# Reading the interface of a minibinder for a RelE/ParE family toxin

The target is a bacterial type II toxin-antitoxin system RelE/ParE family toxin.

Target sequence: MPRTTIIFFRTADGEVPFLTWLDELRDTNDRAFTKCLYMVDLLRQFGHELRRPQADSLRDGVYELRTKVGRVNYRVLYGFVGKDVVLVSHGITKEKEVPDKEIDTAVARLALFEQNPKRHTAVDQQAEDKEE

Starting binder sequence: SNEERIAWLEALIEVVEDILDEQREKYRRNGGKFTKEEEKLYRRFMAKHKRLLKEYREAKAAQ

In silico complex, binder last:
């Protein structure tokens, strides 16, 4: 069964916002870190088959993965950048709604990736692919 | 450590259980039915849940 390729957005400066955010979660709320990491693994396994309520469409091709720990909400913004290829823009530790600014950021990152995929690809996650 | 593995499994089980609960709620709201795609997805998460519970029980028994 084909798996979805997960790419993490890399800025022109070499930062990987999603991984930076995950590192912060690891230090502050290990359970949230674990759940967010697993949600991305589910996205890898299910891709576009992952639907509401686990994965919601926001706008302009941006989707969100949802999880929470206690009363704190965690969101991972992503979009499809090819057949069975997902670009993860970043994670949000947030209250109630995803601010429009965060969605705009994800939209812009999808566009940047499409213009220059090599520049905006974080490579290390690609090696963690196969399971049987 | 075994304690870290148990905590990891508990988090994963919680994620899967939340997903299953949401799928069951949608099932009820839709008049007690799944589409073919929804049923396939539900079965896959049921299988993951069963596997995670088995691993969890094994890790707990090893304490």
């Amino acid at each position: 069964m084909p798996r979805t390729t997960i790419i993490f957005f890399r800025t022109a400066d070499g930062e990987v916002p999603f991984l930076t955010w995950l590192d912060e979660l690891r230090d502050t709320n290990d359970r949230a870190f674990t759940k967010c990491l697993y949600m991305v693994d589910l996205l890898r396994q299910f891709g576009h088959e992952l639907r509401r309520p686990q994965a919601d469409s926001l706008r302009d091709g941006v989707y969100e993965l949802r999880t929470k720990v206690g009363r704190v909400n965690y969101r991972v913004l992503y979009g499809f950048v090819g057949k069975d290829v997902v670009l993860v823009s970043h994670g949000i530790t947030k209250e109630k709604e995803v601010p429009d600014k965060e969605i705009d950021t994800a939209v812009a990152r999808l566009a940047l990736f499409e213009q220059n995929p090599k520049r905006h690809t974080a490579v290390d996650q690609q090696a963690e692919d196969k399971e049987e | 450590s075994n304690e870290e593995r148990i905590a990891w499994l508990e988090a994963l089980i919680e994620v899967v259980e939340d997903i299953l609960d949401e799928q069951r709620e949608k099932y009820r709201r839709n008049g007690g039915k799944f589409t073919k795609e929804e049923e396939k997805l539900y079965r896959r998460f049921m299988a993951k849940h069963k596997r995670l519970l088995k691993e969890y029980r094994e890790a707990k028994a090893a304490q």

All structures and binding outcomes here are computed predictions, and none has been measured.

## Binder helix 2 and the start of helix 1

Binder R44, on helix 2, rests against target F46 and forms a salt bridge with target E49. Should the R44H variant bind worse than the starting design?

Result: Yes, it is predicted to bind far worse. Histidine still meets F46 but loses the salt bridge, and binder K48 shifts from target L42 and Q45 to Y38. Arginine's reach and charge probably both matter here, and the starting design remains the current lead.

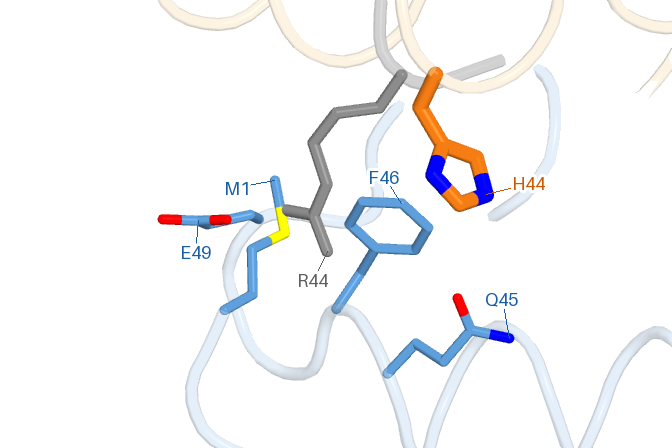
R44H beside target M1, Q45, F46 and E49, with the old side chain gray, the new one orange and target residues blue. Each close-up shows one of several predicted models, with close polar atoms joined by dashes; the text goes by what most predictions agree on, which may be fewer bonds.

On helix 1, binder A7 only grazes target R31. What does A7I do to affinity?

Result: Predicted affinity falls, so the swap is dropped. Isoleucine makes no more of R31 than alanine does. A distant hydrogen bond from binder E22 to target Q54 disappears, but the local contacts do not explain the decline.

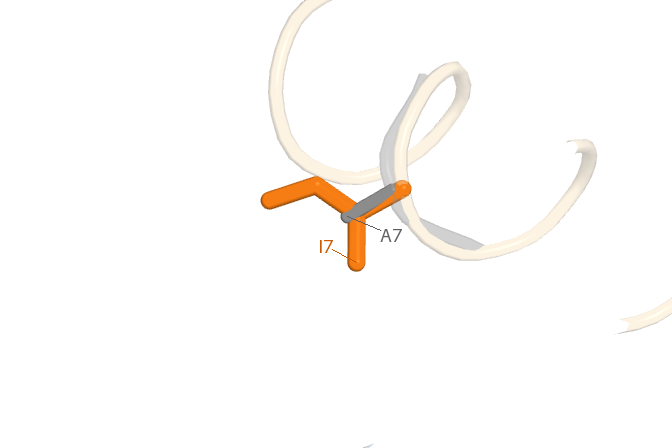
A7I, with no target residue near enough to show.

Binder K48 lies against target L42 and F46 and hydrogen-bonds to target Q45. Is binding weaker or stronger with K48N?

Result: Much weaker in the prediction, which yields no reliable placement of the binder. Lysine offers a long hydrocarbon stem with a polar tip, and asparagine is probably too short to do both jobs.

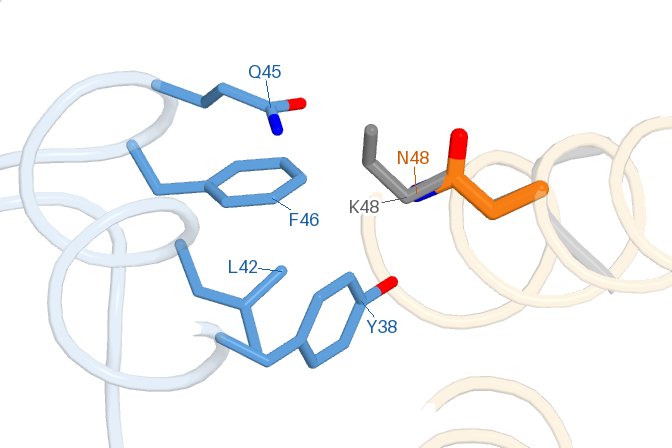
K48N among target Y38, L42, Q45 and F46.

Binder F45 sits against target L42, F46 and L50. If F45Y is introduced, is binding predicted to drop?

Result: Yes, it is predicted to drop sharply, and the bound arrangement becomes uncertain. Tyrosine adds only a hydroxyl, which suggests that this hydrophobic patch lacks either the room or a hydrogen-bond partner for it.

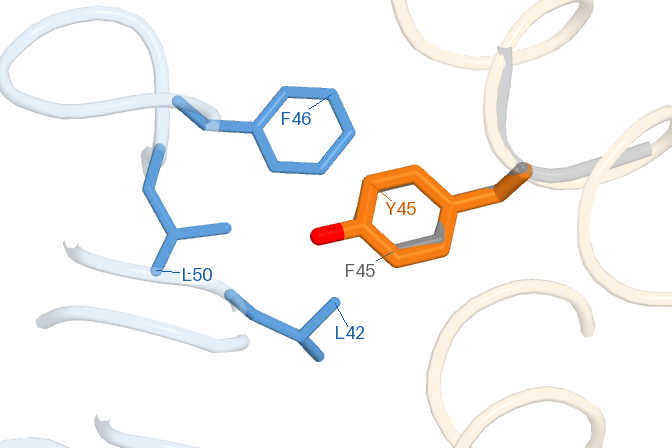
F45Y laid onto the earlier design's pose, with target L42, F46 and L50.

Binder L41 also touches target F46. Should L41E bind worse than the current lead?

Result: Yes, far worse by prediction, with no trustworthy model of the complex. Putting a carboxylate against an aromatic ring, near the acidic target E49, probably trades hydrophobic contact for repulsion. The starting design stays in the lead.

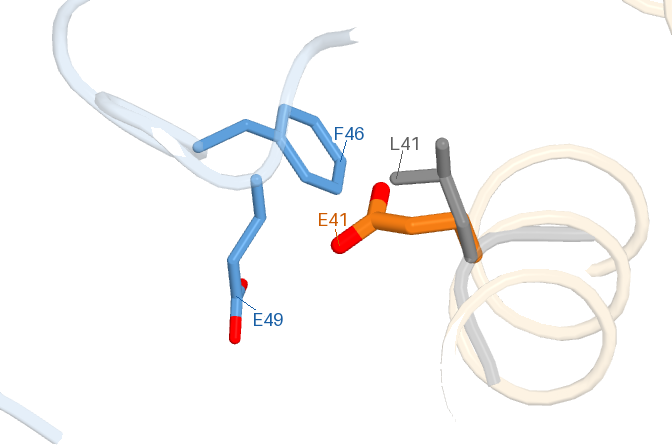
L41E superimposed on the earlier design's pose, with target F46 and E49.

## Along binder helix 1

Binder L12 leans on target Y38. How does L12K affect affinity?

Result: It raises predicted affinity, and this variant becomes the current lead. Lysine keeps the Y38 contact, while binder A11 loses its contact with target R31 and binder E22 its hydrogen bond to target Q54. These changes do not explain the gain, though lysine may suit the site by covering the ring while leaving its charge in water.

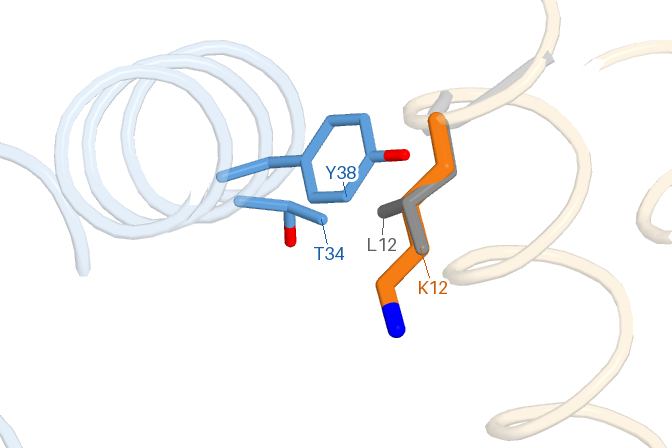
L12K next to target T34 and Y38.

Binder E10 has a backbone hydrogen bond with target R31. Weaker or stronger: the binder with E10W?

Result: Neither, as predicted binding is about the same, and E10 stays. Tryptophan merely brushes R31, so the lost hydrogen bond seems to count for little.

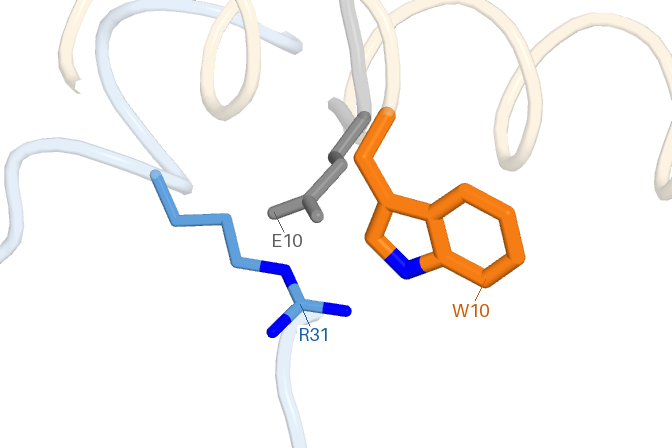
E10W near target R31.

Binder E14 forms salt bridges with target R31 and K35 and also lies along K35. Suppose E14D is made: is binding expected to fall?

Result: No, it is expected to stay level, and the lead is unchanged. The shorter aspartate gives up the packing against K35 but keeps both salt bridges, suggesting that charge matters more than length here.

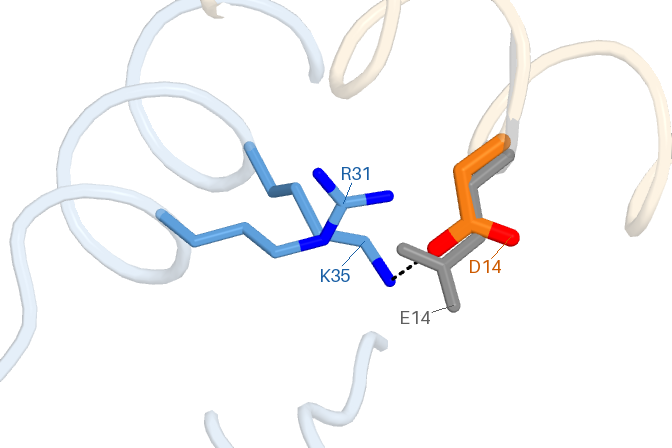
E14D with target R31 and K35.

Binder V15 nestles against target K35 and Y38. Should the V15A variant bind worse than the current lead?

Result: Yes, it is predicted to bind much worse and is set aside. Alanine still touches Y38 but no longer reaches K35. Removing two methyl groups likely leaves a gap between the binder and target helices.

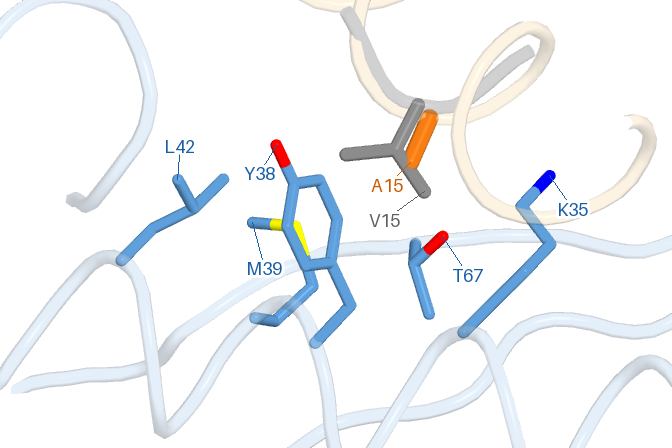
V15A facing target K35, Y38, M39, L42 and T67.

In the current lead, binder E22 has only glancing contact with target P53 and Q54. What does E22K do to affinity?

Result: Nothing meaningful, as computed affinity holds steady, and the swap is not kept. Lysine settles against P53. That the charge can be reversed suggests this target loop has little preference between the two signs.

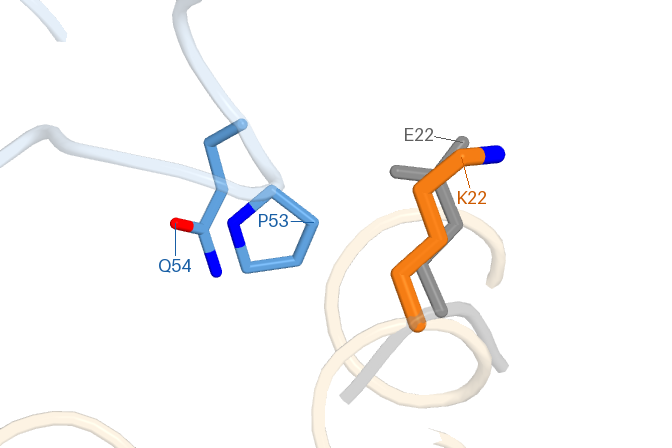
E22K beside target P53 and Q54.

Binder W8 rests on target T34. Does W8E make binding weaker or stronger?

Result: Stronger, according to the prediction, so the current lead now carries W8E/L12K. Glutamate hardly reaches T34, but binder A11 regains its contact with target R31. A smaller, polar side chain may let the helix seat better than the bulky ring allows.

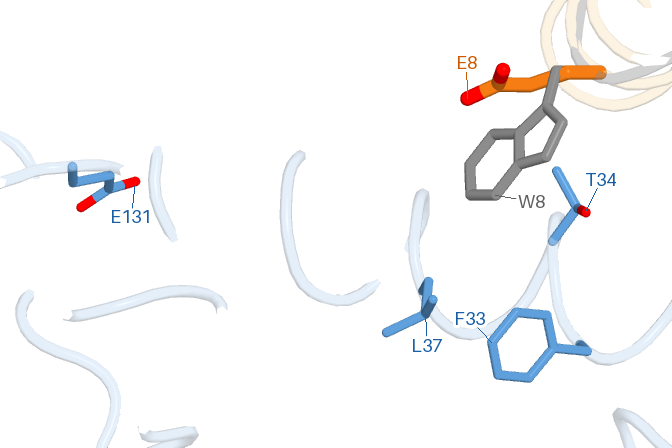
W8E with target F33, T34, L37 and E131.

Binder E25 makes no consistent contact with the target. With E25A, is binding predicted to drop?

Result: No, it is predicted to stay level, and the lead keeps E25. Alanine finds no partner either, so this position probably lies outside the interface.

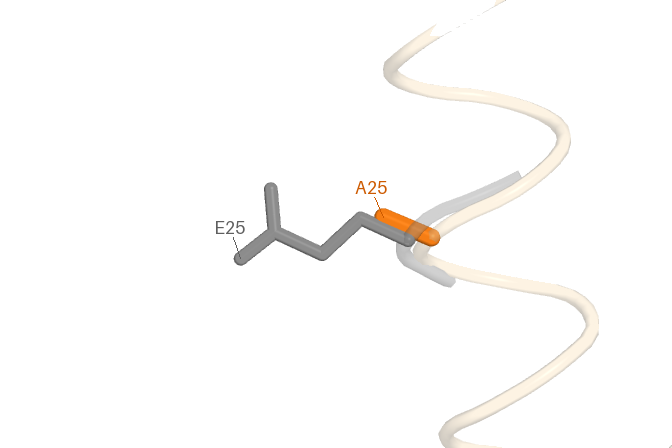
E25A, with no target residue within drawing range.

Binder V16 touches target Y38. Should V16M bind worse than the current lead?

Result: No, modelled binding is about the same, and valine stays. Methionine reaches target L42 as well as Y38, and binder R44 picks up target M1, but binder F45 loses L42. The longer side chain may simply redistribute the packing.

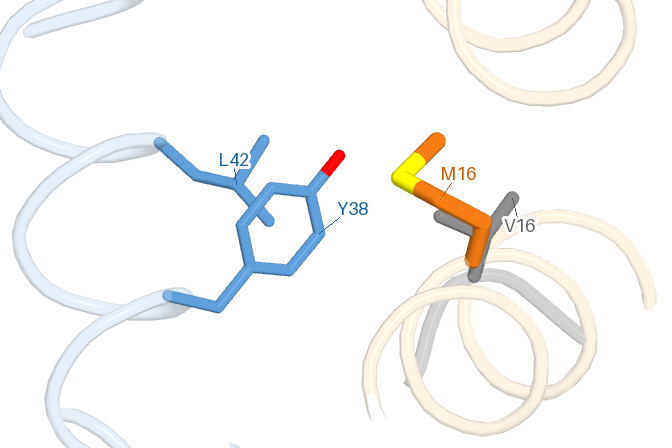
V16M against target Y38 and L42.

## The C-terminal end of binder helix 2

Binder E55 has no lasting contact with the target. What does E55L do to affinity?

Result: Predicted affinity rises, making W8E/L12K/E55L the current lead. Leucine lies against E132, the target's last residue, which now forms salt bridges with binder R5 and K12, although it also comes near the like-charged binder E8. Replacing a negative charge with a hydrophobic surface plausibly lets the target's acidic tail approach.

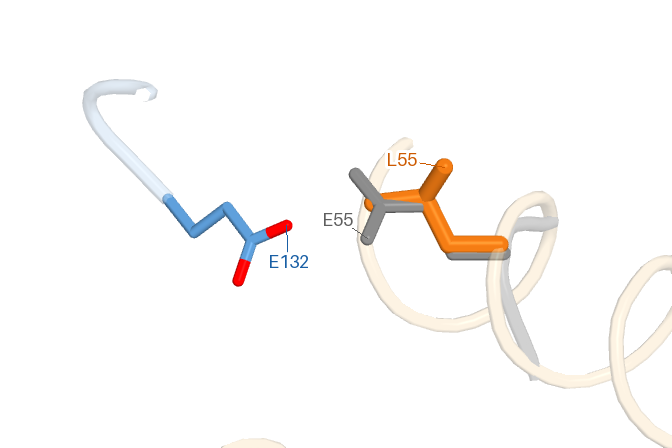
E55L beside target E132.

Binder K54 has no regular partner on the target. Weaker or stronger: the binder with K54R?

Result: Neither, by prediction, so K54 remains. Arginine also fails to engage the target, and exchanging one positive side chain for another probably changes little there.

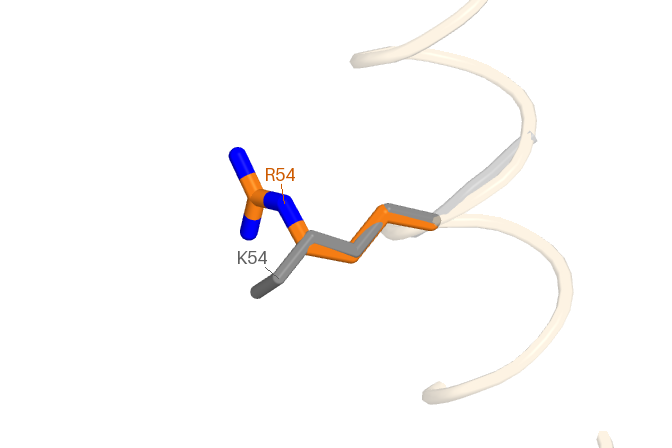
K54R, with no target residue close enough to appear.

## Polar positions on binder helix 1

Binder E10 now only skims target R31. If E10D is introduced, is binding expected to drop?

Result: No, it is expected to hold level, and the swap is not carried forward. Aspartate does form a salt bridge with R31, but binder E14 already pairs with that arginine, so a second acid may add little.

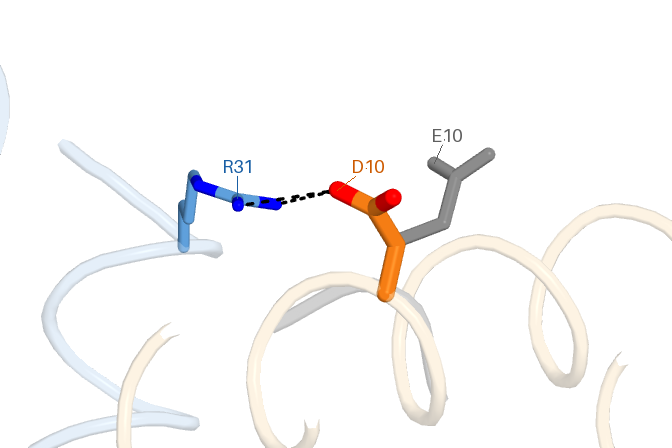
E10D next to target R31.

Binder K12 lies against target Y38 and forms a salt bridge with target E132. Should K12R bind worse than the current lead?

Result: Yes, it is predicted to bind worse, so lysine stays. Arginine keeps both interactions, binder E14 gains packing against target K35, and binder E8 is no longer close to target E132. The contacts do not account for the loss, though arginine's broad, flat tip may fit less comfortably.

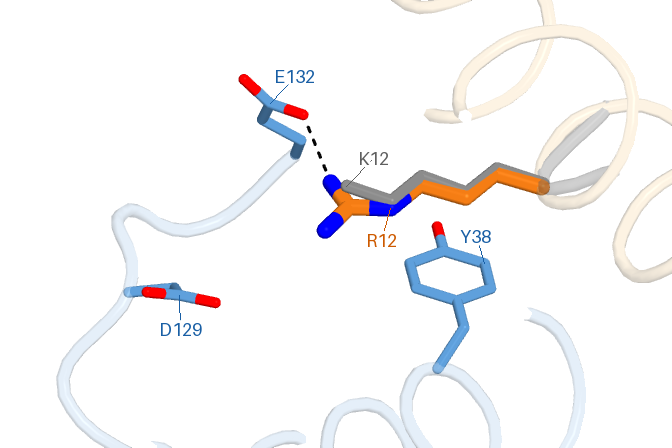
K12R among target Y38, D129 and E132.

Binder E22 rests against target P53 in the current lead. What is the effect of E22S on affinity?

Result: Computed affinity goes up, and the swap joins the lead. Serine keeps the P53 contact and hydrogen-bonds to target Q54. Binder L41 adds contacts with target E49 and R51, while binder E37 comes near the like-charged E49. A small polar residue may let this target loop nestle closer than the longer glutamate or lysine does.

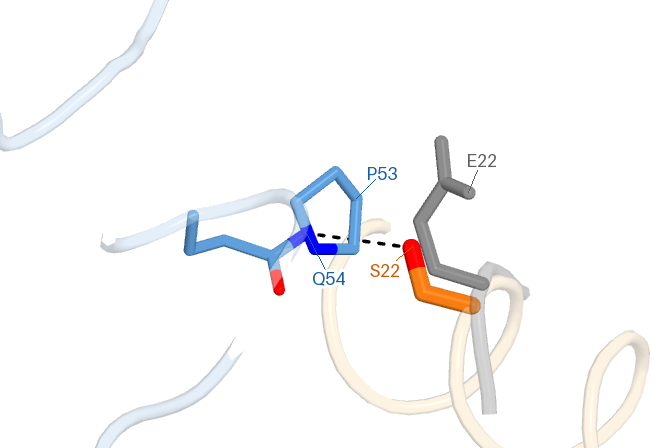
E22S with target P53 and Q54.

Binder E8 sits near target E132, and both are negatively charged. Is binding weaker or stronger with E8Q?

Result: Neither, as predicted binding is much the same, and E8 stays. Glutamine removes the like-charge pairing and rests on target T34, while binder L41 loses target R51. The earlier benefit at position 8 therefore seems to come from shedding tryptophan more than from gaining a charge.

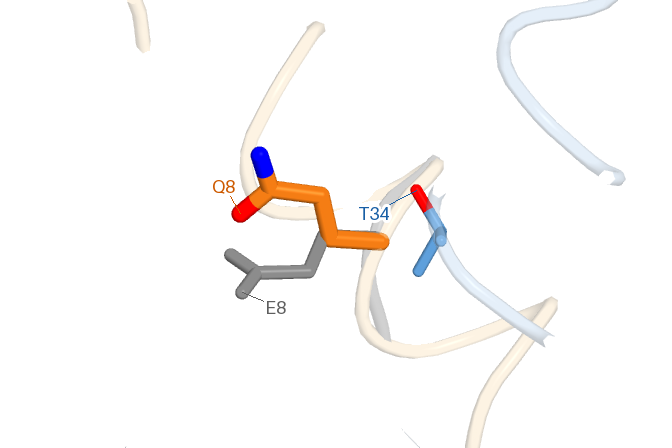
E8Q near target T34.

## The interface as a whole

The best design in the series carries W8E/L12K/E22S/E55L. It is predicted to bind far better than the starting design, and its interface is modelled with confidence.

Final binder sequence: SNEERIAELEAKIEVVEDILDSQREKYRRNGGKFTKEEEKLYRRFMAKHKRLLKLYREAKAAQ

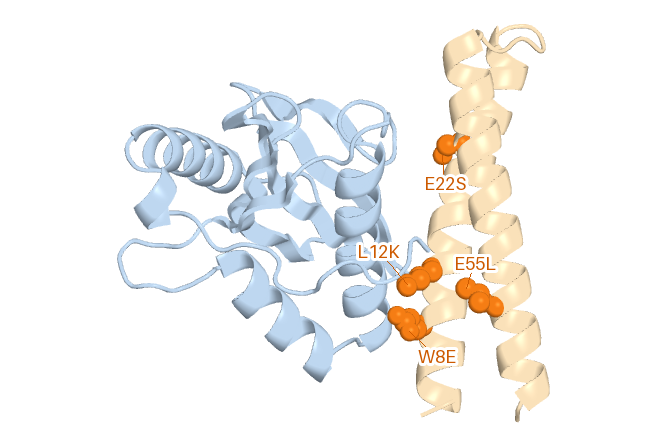
The whole final complex, with the target pale blue, the binder pale orange and the side chains that differ from the start as orange spheres.

On binder helix 2, the predictions favor hydrophobic L41 and F45 over the target patch formed by L42 and F46. They also favor long, positive side chains at binder positions 44 and 48, whose stems cover that patch and whose tips reach target E49 and Q45. The swaps tried at these four positions all bring large predicted losses, even the single added hydroxyl of F45Y.

On binder helix 1, they favor valine over alanine at position 15, against target K35 and Y38, and lysine over both leucine and arginine at 12. Either acid serves at 14, opposite target R31 and K35, and either valine or methionine at 16.

Around this core, predicted binding benefits from a polar residue in place of tryptophan at binder position 8, serine at 22 beside target P53 and Q54, and leucine at 55 next to the target's acidic tail. The swaps tried at binder positions 10, 25 and 54 make little difference. The predictions argue against isoleucine at 7, shorter side chains at 15, 44 and 48, and added polarity at 41 and 45.